The starting design was an antibody Fv modelled against a rhodanese-like domain-containing protein, with loops from both chains resting on a patch of target loops and helices. All structures and binding changes described here were computed predictions, not measurements.

Target sequence: MAQSISVQDFNKLPLDADSIVLDTRNTLDYTKNHLSHSLSIPAAILPRQLKNLDPKKLYYILSYTGRRSEALADQLTASGFRAVYIIGGMEALQSSVA

Starting design: VH: QVQLQESGPGLVKPSETLSLTCTVSGFSISRYDLHWVRQAPGKGLEWLGVIYIEGDIDYNTPFTSRLTISVDTSKNQFSLKLSSVTAADTAVYYCARFSDKDDDHWGQGTLVTVSS VL: EIVLTQSPDFQSVTPKEKVTITCRASQSVRNWLHWYQQKPDQSPKLLIKHASELASGIPSRFSGSGSGTDFTLTINSLEAEDAATYYCQQDYRPPYTFGQGTKLEIK

This is the structural model for those sequences.
């Protein structure tokens, strides 16, 4: 089962070249605003993209509210990837800054 | 206040398409996952499908070939179409916004009877 | 598909007694397990979210516990208005599913 990270702890992380955020929101909302150090991979296509992911990276899974990111991160972990889901998703990230 | 209300024909002939619309107020349908659930008379709840905030859709397995969920954001409505219906599709149909951080909200339900 | 199996299917109970309803998932749903109450001719009403969080406006005699595959809904000191059918529901992984229901009647 994938590990989780709180928004508070995630905001403290120095993200490096060995990790990246997978933003699973729709592409339009990603284009409007998104985290630096993130890739747009909508939730519907992420399972088909697993073979294209570098298995040595740590993936932070981001959704709108965190609801879908837990199951998606578990799917990545079951497929041999290192995945951590962000609790509360983009909604929580936006609230923590305000 | 948050409200969801199902509408559509209450009687559908076998082999035809069942079509329902859920009209919502008090929230934008583009900001929530939205669900269809049905309940045959005297039976349990059966989840039919969801349209996610992301815009993608999942259907319950028996319905993947017959069920279409769609959204009209300009009317704040989302819809269900179920093709090739039989008497087994007779049920009360609910639209719902399930719980996340807020309370969940259900429509009052609408009975659709499939009969000749 | 994640199958949710409730126990019992039906229970007739005396007011003020404690009632326990169980829900077993065929595979882990973590804490994405919710409990609903449905009275005749009404829409389902959320009681417990995320296994153990009491929904807004729900009396404290209701509680939930469990994680993973084994979950319990408890009604402490049953009241007459608690006669209803109870469903567990998972939204961890589609297709989302409901348990078959537990009908609770007052003796």
């Amino acid at each position: 089962m994938a590990q989780s990270i709180s928004v508070q702890d995630f905001n403290k992380l120095p993200l490096d070249a060995d990790s990246i955020v997978l933003d699973t929101r729709n592409t339009l909302d990603y284009t409007k605003n998104h985290l630096s150090h993130s890739l747009s991979i909508p939730a519907a296509i992420l399972p088909r993209q697993l073979k294209n992911l570098d298995p040595k990276k740590l993936y932070y899974i981001l959704s709108y509210t965190g609801r879908r990111s837990e199951a998606l991160a578990d799917q990545l972990t079951a497929s041999g990837f290192r995945a951590v889901y962000i609790i509360g998703g983009m909604e929580a990230l936006q609230s923590s800054v305000a | 206040q948050v409200q969801l209300q199902e509408s559509g024909p209450g009687l559908v002939k076998p082999s035809e398409t069942l079509s329902l619309t859920c009209t919502v107020s008090g929230f934008s349908i583009s900001r929530y996952d939205l669900h269809w659930v049905r309940q045959a008379p005297g039976k349990g709840l059966e989840w039919l499908g969801v349209i996610y905030i992301e815009g993608d859709i999942d259907y319950n397995t028996p319905f993947t070939s017959r069920l279409t969920i769609s959204v009209d954001t300009s009317k704040n409505q989302f819809s269900l179409k179920l093709s090739s219906v039989t008497a087994a599709d007779t049920a009360v149909y609910y639209c719902a916004r399930f719980s996340d951080k807020d309370d969940d909200h259900w429509g009052q339900g609408t009975l659709v009877t499939v009969s000749s | 598909e994640i199958v949710l199996t409730q126990s019992p299917d039906f229970q007739s109970v005396t007011p003020k007694e404690k009632v326990t309803i169980t829900c077993r998932a065929s595979q882990s749903v973590r804490n994405w397990l919710h409990w609903y109450q449905q009275k005749p001719d009404q829409s389902p009403k959320l009681l417990i979210k995320h296994a153990s969080e009491l929904a807004s406006g729900i009396p404290s005699r209701f509680s939930g516990s469990g994680s993973g595959t084994d979950f319990t809904l408890t009604i402490n000191s049953l009241e007459a208005e608690d006669a209803a059918t109870y469903y567990c529901q998972q939204d961890y992984r589609p297709p989302y599913t409901f348990g078959q229901g537990t009908k609770l009647e007052i003796k």

Residues are numbered sequentially along each chain, not by an antibody scheme. Heavy-chain D33 and light-chain D91 formed salt bridges with target R67, while heavy-chain E54 and D56 did the same with target R68. Heavy-chain Y52 and I53 lay against target R68 and Y64, respectively, and heavy-chain K101 paired with target E91. Light-chain R30, W32 and Y92 met the target helix bearing E70, A71 and D74.

Light-chain S28D, in CDR-L1, left predicted binding about the same. The serine had only grazed target M1, and the aspartate made no lasting contact. Light-chain W32 also lost its packing against target E70, at no evident cost. The starting design was retained.

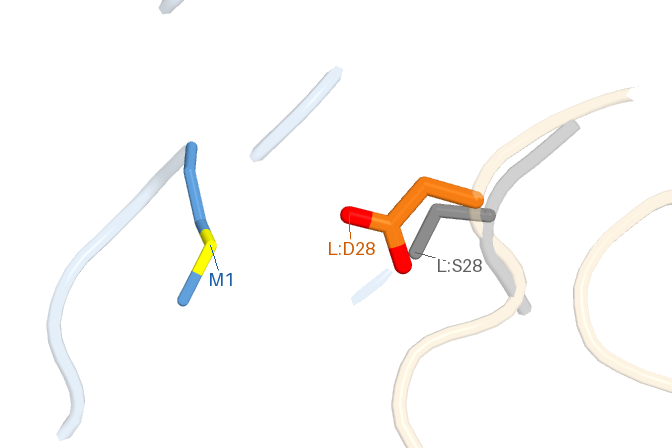
Light-chain S28D is shown near target M1, with the old side chain in gray, the new one in orange and the target in blue. In every panel, a dashed line is a polar contact in that particular model; some don't hold up in repeat predictions, and the text doesn't count them.

Heavy-chain F98W, in CDR-H3, was predicted to improve binding. The phenylalanine had brushed target R67, whereas the tryptophan had no consistent contact with the target, so the contacts did not explain the gain. The larger ring may have supported the antibody's own loops. This variant became the best design so far.

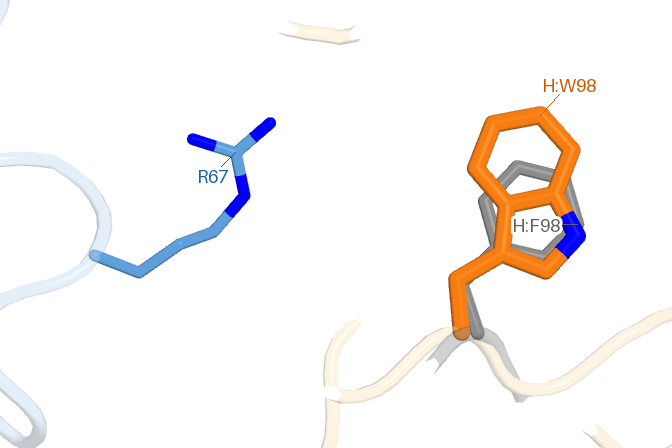
Heavy-chain F98W is shown with target R67.

Light-chain R30F scored far below the best design so far. In CDR-L1, the arginine had formed salt bridges with target E70 and D74, packed against M1 and E70, and hydrogen-bonded to the backbone of A2. Phenylalanine offers neither the charge nor the hydrogen bond, which may be why this variant could not be placed reliably on the target. Arginine stayed.

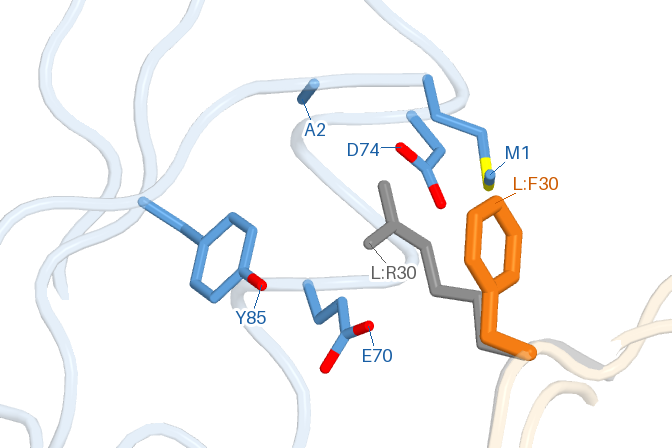
Light-chain R30F is overlaid on the earlier design's pose beside target M1, A2, E70 and D74.

With heavy-chain D56E, in CDR-H2, predicted binding was much weaker. Glutamate kept the aspartate's contact with target A44 but lost its salt bridge to R68, and the pose shifted. Heavy-chain E54 no longer packed against target R68, nor light-chain W32 against target E70, and light-chain D91 lost a backbone hydrogen bond to target R67. New packing between light-chain Y92 and target D74 did not compensate. The charge was unchanged, so the extra methylene probably spoiled the fit. The mutation was dropped.

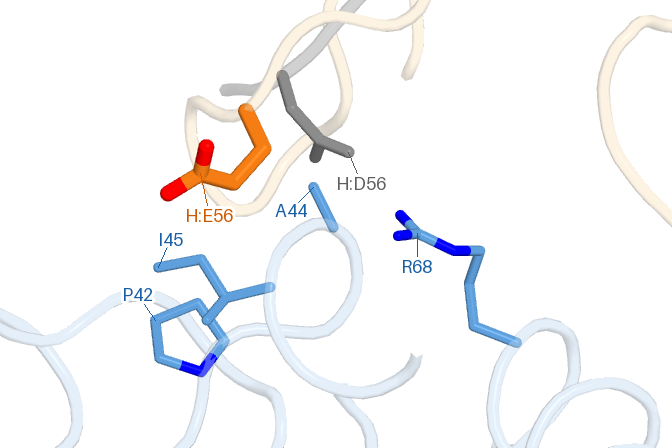
Heavy-chain D56E is shown among target P42, A44, I45 and R68.

Light-chain R93L, in CDR-L3, was expected to help. The arginine had made only glancing contact with target A71, D74 and Q75, and leucine remained just as loosely beside A71 and Q75. No new interaction accounted for the gain, although removing a flexible, charged side chain that formed no salt bridge to the target may have been useful. The mutation was carried forward with heavy-chain F98W.

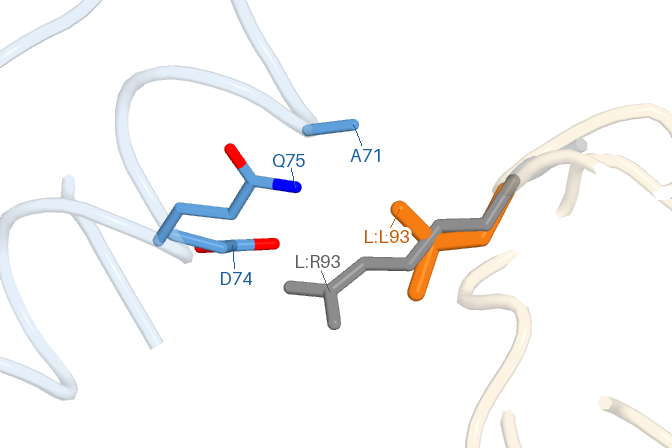
Light-chain R93L is shown beside target A71, D74 and Q75.

Heavy-chain Y52R was predicted to impair binding severely. The CDR-H2 tyrosine had rested against target R68. Arginine still lay there, but it brought a second positive charge close to the first, probably turning a favorable aromatic contact into a repulsive one. Tyrosine was kept.

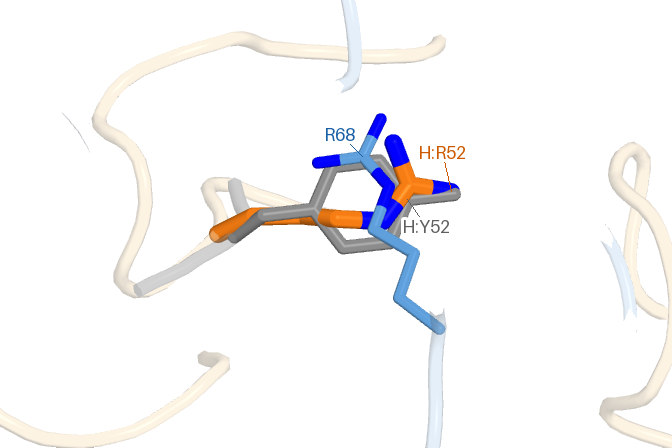
Heavy-chain Y52R is shown with target R68.

Heavy-chain I53Y made predicted binding far weaker and was set aside. The isoleucine, also in CDR-H2, had nestled against target Y64. With tyrosine, the modelled complex was too uncertain for its contacts to be read. The larger ring may not have fitted against this target loop.

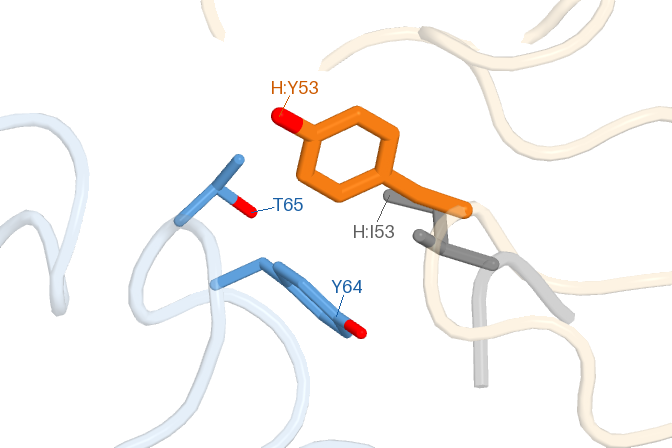
Heavy-chain I53Y is shown near target Y64 and T65.

Heavy-chain Y52D was expected to hurt badly. An acid might seem a natural partner for target R68, but aspartate hardly reached the side chain that tyrosine had packed against. Heavy-chain E54 also lost both its packing and its salt bridge with that arginine. Since either charge at heavy-chain position 52 scored poorly, the ring itself probably mattered, perhaps by holding target R68 in place. The best design so far was unchanged.

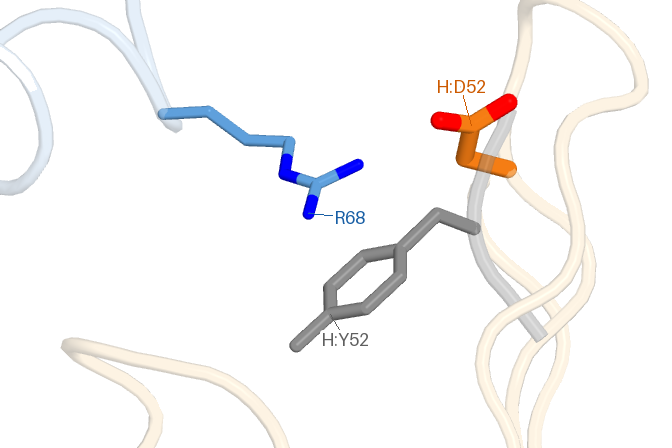
Heavy-chain Y52D is shown beside target R68.

The heavy-chain E54D variant scored far below the best design so far. This CDR-H2 glutamate had packed against target Y64 and R68 and formed a salt bridge with R68. Aspartate stayed against Y64 but traded R68 for packing and a backbone hydrogen bond with target N26. Elsewhere, heavy-chain D56 lost its packing against target A44, while light-chain L93 settled against target A71. The shorter acid apparently lacked the reach for the salt bridge, and it was not kept.

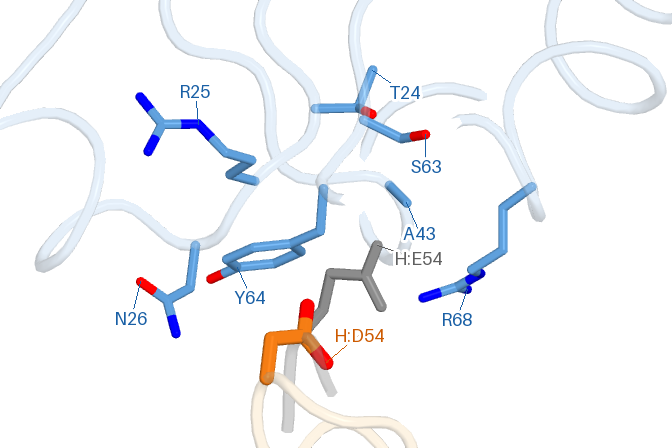
Heavy-chain E54D is shown with nearby target residues, including R25, N26, Y64 and R68.

For light-chain R30I, predicted binding was much weaker. No dependable binding arrangement emerged once the arginine was gone. Isoleucine could offer hydrophobic packing, but presumably nothing to replace the salt bridges to target E70 and D74 or the hydrogen bond to A2. The variant was discarded.

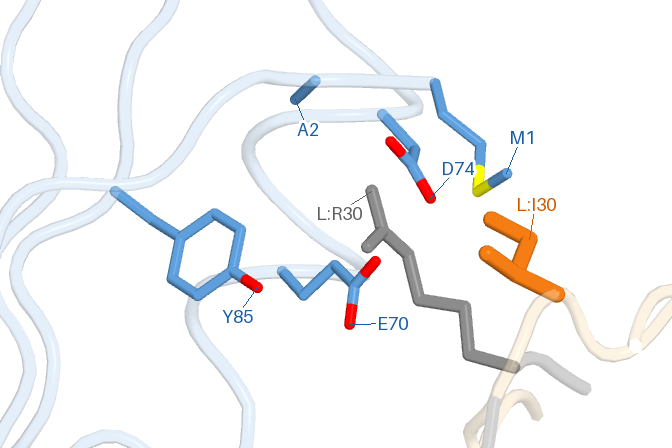
Light-chain R30I is superimposed on the earlier design's pose near target M1, A2, E70 and D74.

Heavy-chain S99G scored about level with the best design so far. Neither serine nor glycine at this CDR-H3 position made persistent contact with the target, which fitted the lack of an effect. Serine remained.

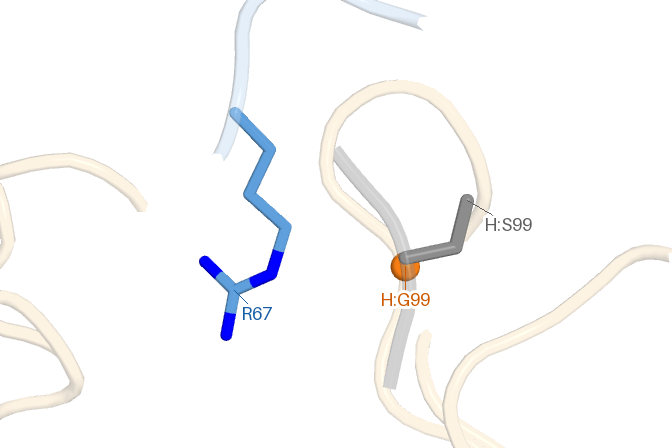
Heavy-chain S99G is shown with target R67.

Light-chain Y92W was predicted to impair binding. The CDR-L3 tyrosine had packed against target A71 and hydrogen-bonded to D74. Tryptophan spread across target E70, A71 and D74 but lacked that bond. Light-chain R30 and W32 both lost their packing against target E70, and R30 also lost its hydrogen bond to the backbone of target A2. The bigger ring seemed to gain contact at its neighbors' expense, and tyrosine was retained.

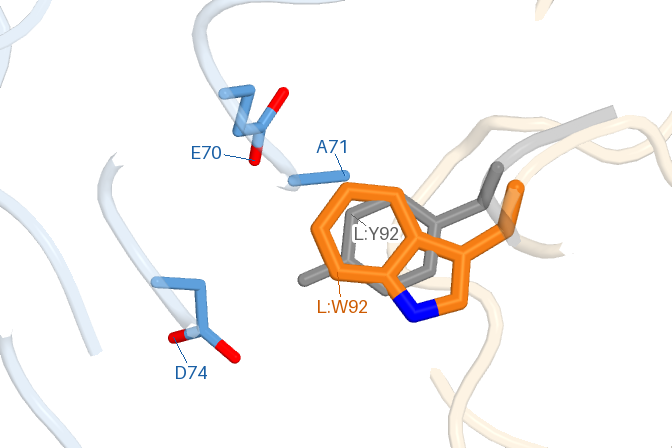
Light-chain Y92W is shown against target E70, A71 and D74.

Heavy-chain E54M was expected to hurt greatly and was not adopted. Glutamate had lain against target Y64 and R68 and paired with the latter's charge, whereas the methionine variant had no trustworthy placement. Methionine has similar length without the charge, and aspartate had offered the charge without the length, so the position appeared to need both.

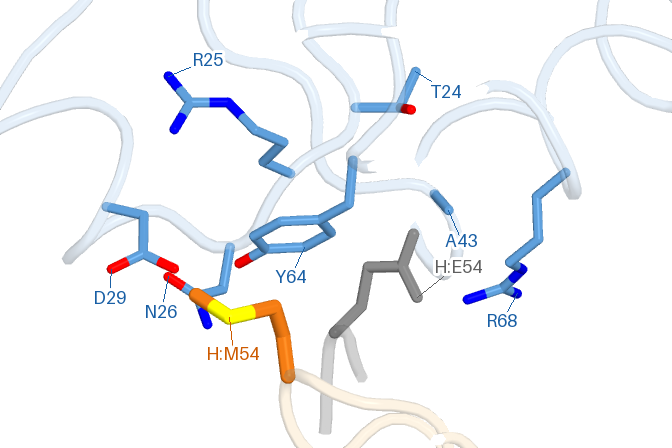
Heavy-chain E54M is overlaid on the earlier design's pose among target residues including R25, N26, Y64 and R68.

Heavy-chain I53Q scored far below the best design so far. Glutamine packed against target Y64, as isoleucine had, so the contacts alone did not explain the loss. Together with the tyrosine variant, it suggested a preference for a compact, nonpolar side chain. Isoleucine stayed.

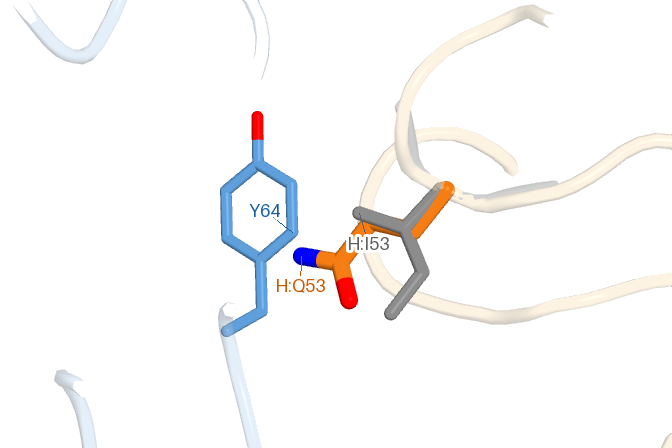
Heavy-chain I53Q is shown beside target Y64.

With light-chain W32R, in CDR-L1, predicted binding was stronger. Tryptophan had packed against target R67 and E70 and hydrogen-bonded to E70. Arginine kept only the packing against R67 and placed like charges close together, so the contacts gave no clear reason for the gain. The acids already paired with target R67, heavy-chain D33 and light-chain D91, may have made the added charge tolerable. The mutation joined the best design so far.

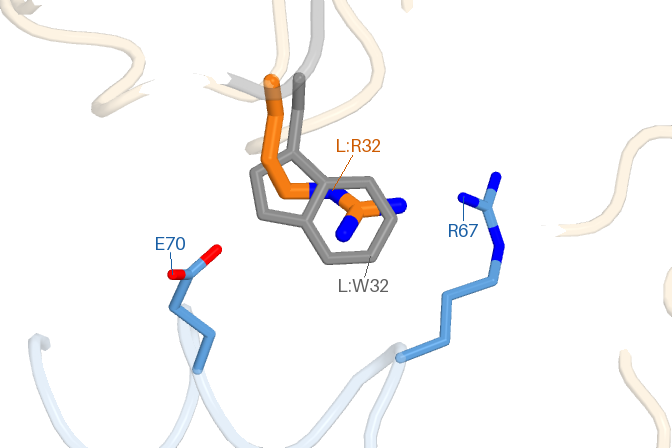
Light-chain W32R is shown with target R67 and E70.

Light-chain R30D was predicted to impair binding sharply, and the complex could not be modelled with confidence. The mutation put an acid where arginine had paired with target E70 and D74. Repulsion may have contributed, but the uncharged replacements had also scored far lower, pointing to the loss of arginine's interactions as the common cause. Arginine was kept.

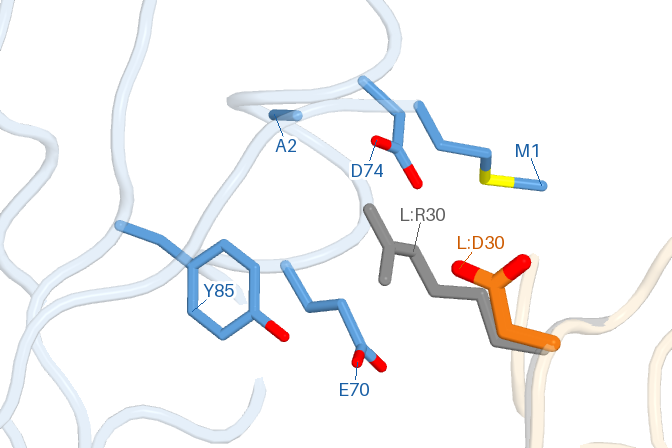
Light-chain R30D is laid over the earlier design's pose beside target M1, A2, E70 and D74.

The best design overall carried heavy-chain F98W and light-chain W32R+R93L. It scored far above the starting design, and its interface was predicted with confidence. The original salt bridges were all present, and heavy-chain D100 now also packed against target R67.

Final design: VH: QVQLQESGPGLVKPSETLSLTCTVSGFSISRYDLHWVRQAPGKGLEWLGVIYIEGDIDYNTPFTSRLTISVDTSKNQFSLKLSSVTAADTAVYYCARWSDKDDDHWGQGTLVTVSS VL: EIVLTQSPDFQSVTPKEKVTITCRASQSVRNRLHWYQQKPDQSPKLLIKHASELASGIPSRFSGSGSGTDFTLTINSLEAEDAATYYCQQDYLPPYTFGQGTKLEIK

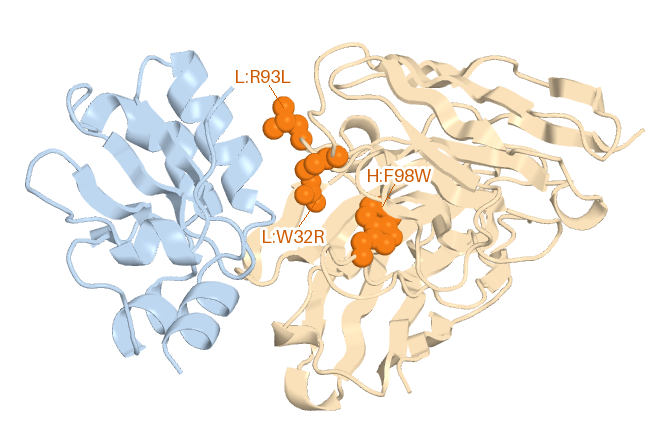
The whole final complex is shown with the target in pale blue, the binder in pale orange and the side chains that differ from the start as orange spheres.

Against this target, the predictions favored a binder that surrounded target R67 and R68 with acids and met target E70 and D74 with an arginine at light-chain position 30. The heavy-chain CDR-H2 loop was especially demanding: it did best with an aromatic Y52 against target R68, a compact hydrophobic I53 against target Y64, a long acid at position 54 and a short one at 56. Light-chain Y92, with its hydrogen bond to target D74, was preferred to a larger ring. The salt bridges from heavy-chain D33 and K101 and light-chain D91 persisted, though no mutation tested them.

Predicted gains came from tryptophan at heavy-chain 98 and leucine at light-chain 93, both with little direct target contact, and from arginine at light-chain 32, none of them with a clear explanation in the contacts. The predictions argued against replacing light-chain R30, changing the length of either CDR-H2 acid, removing the charge of heavy-chain E54, exchanging heavy-chain Y52 for a charged residue, or putting a bulky or polar side chain at heavy-chain 53.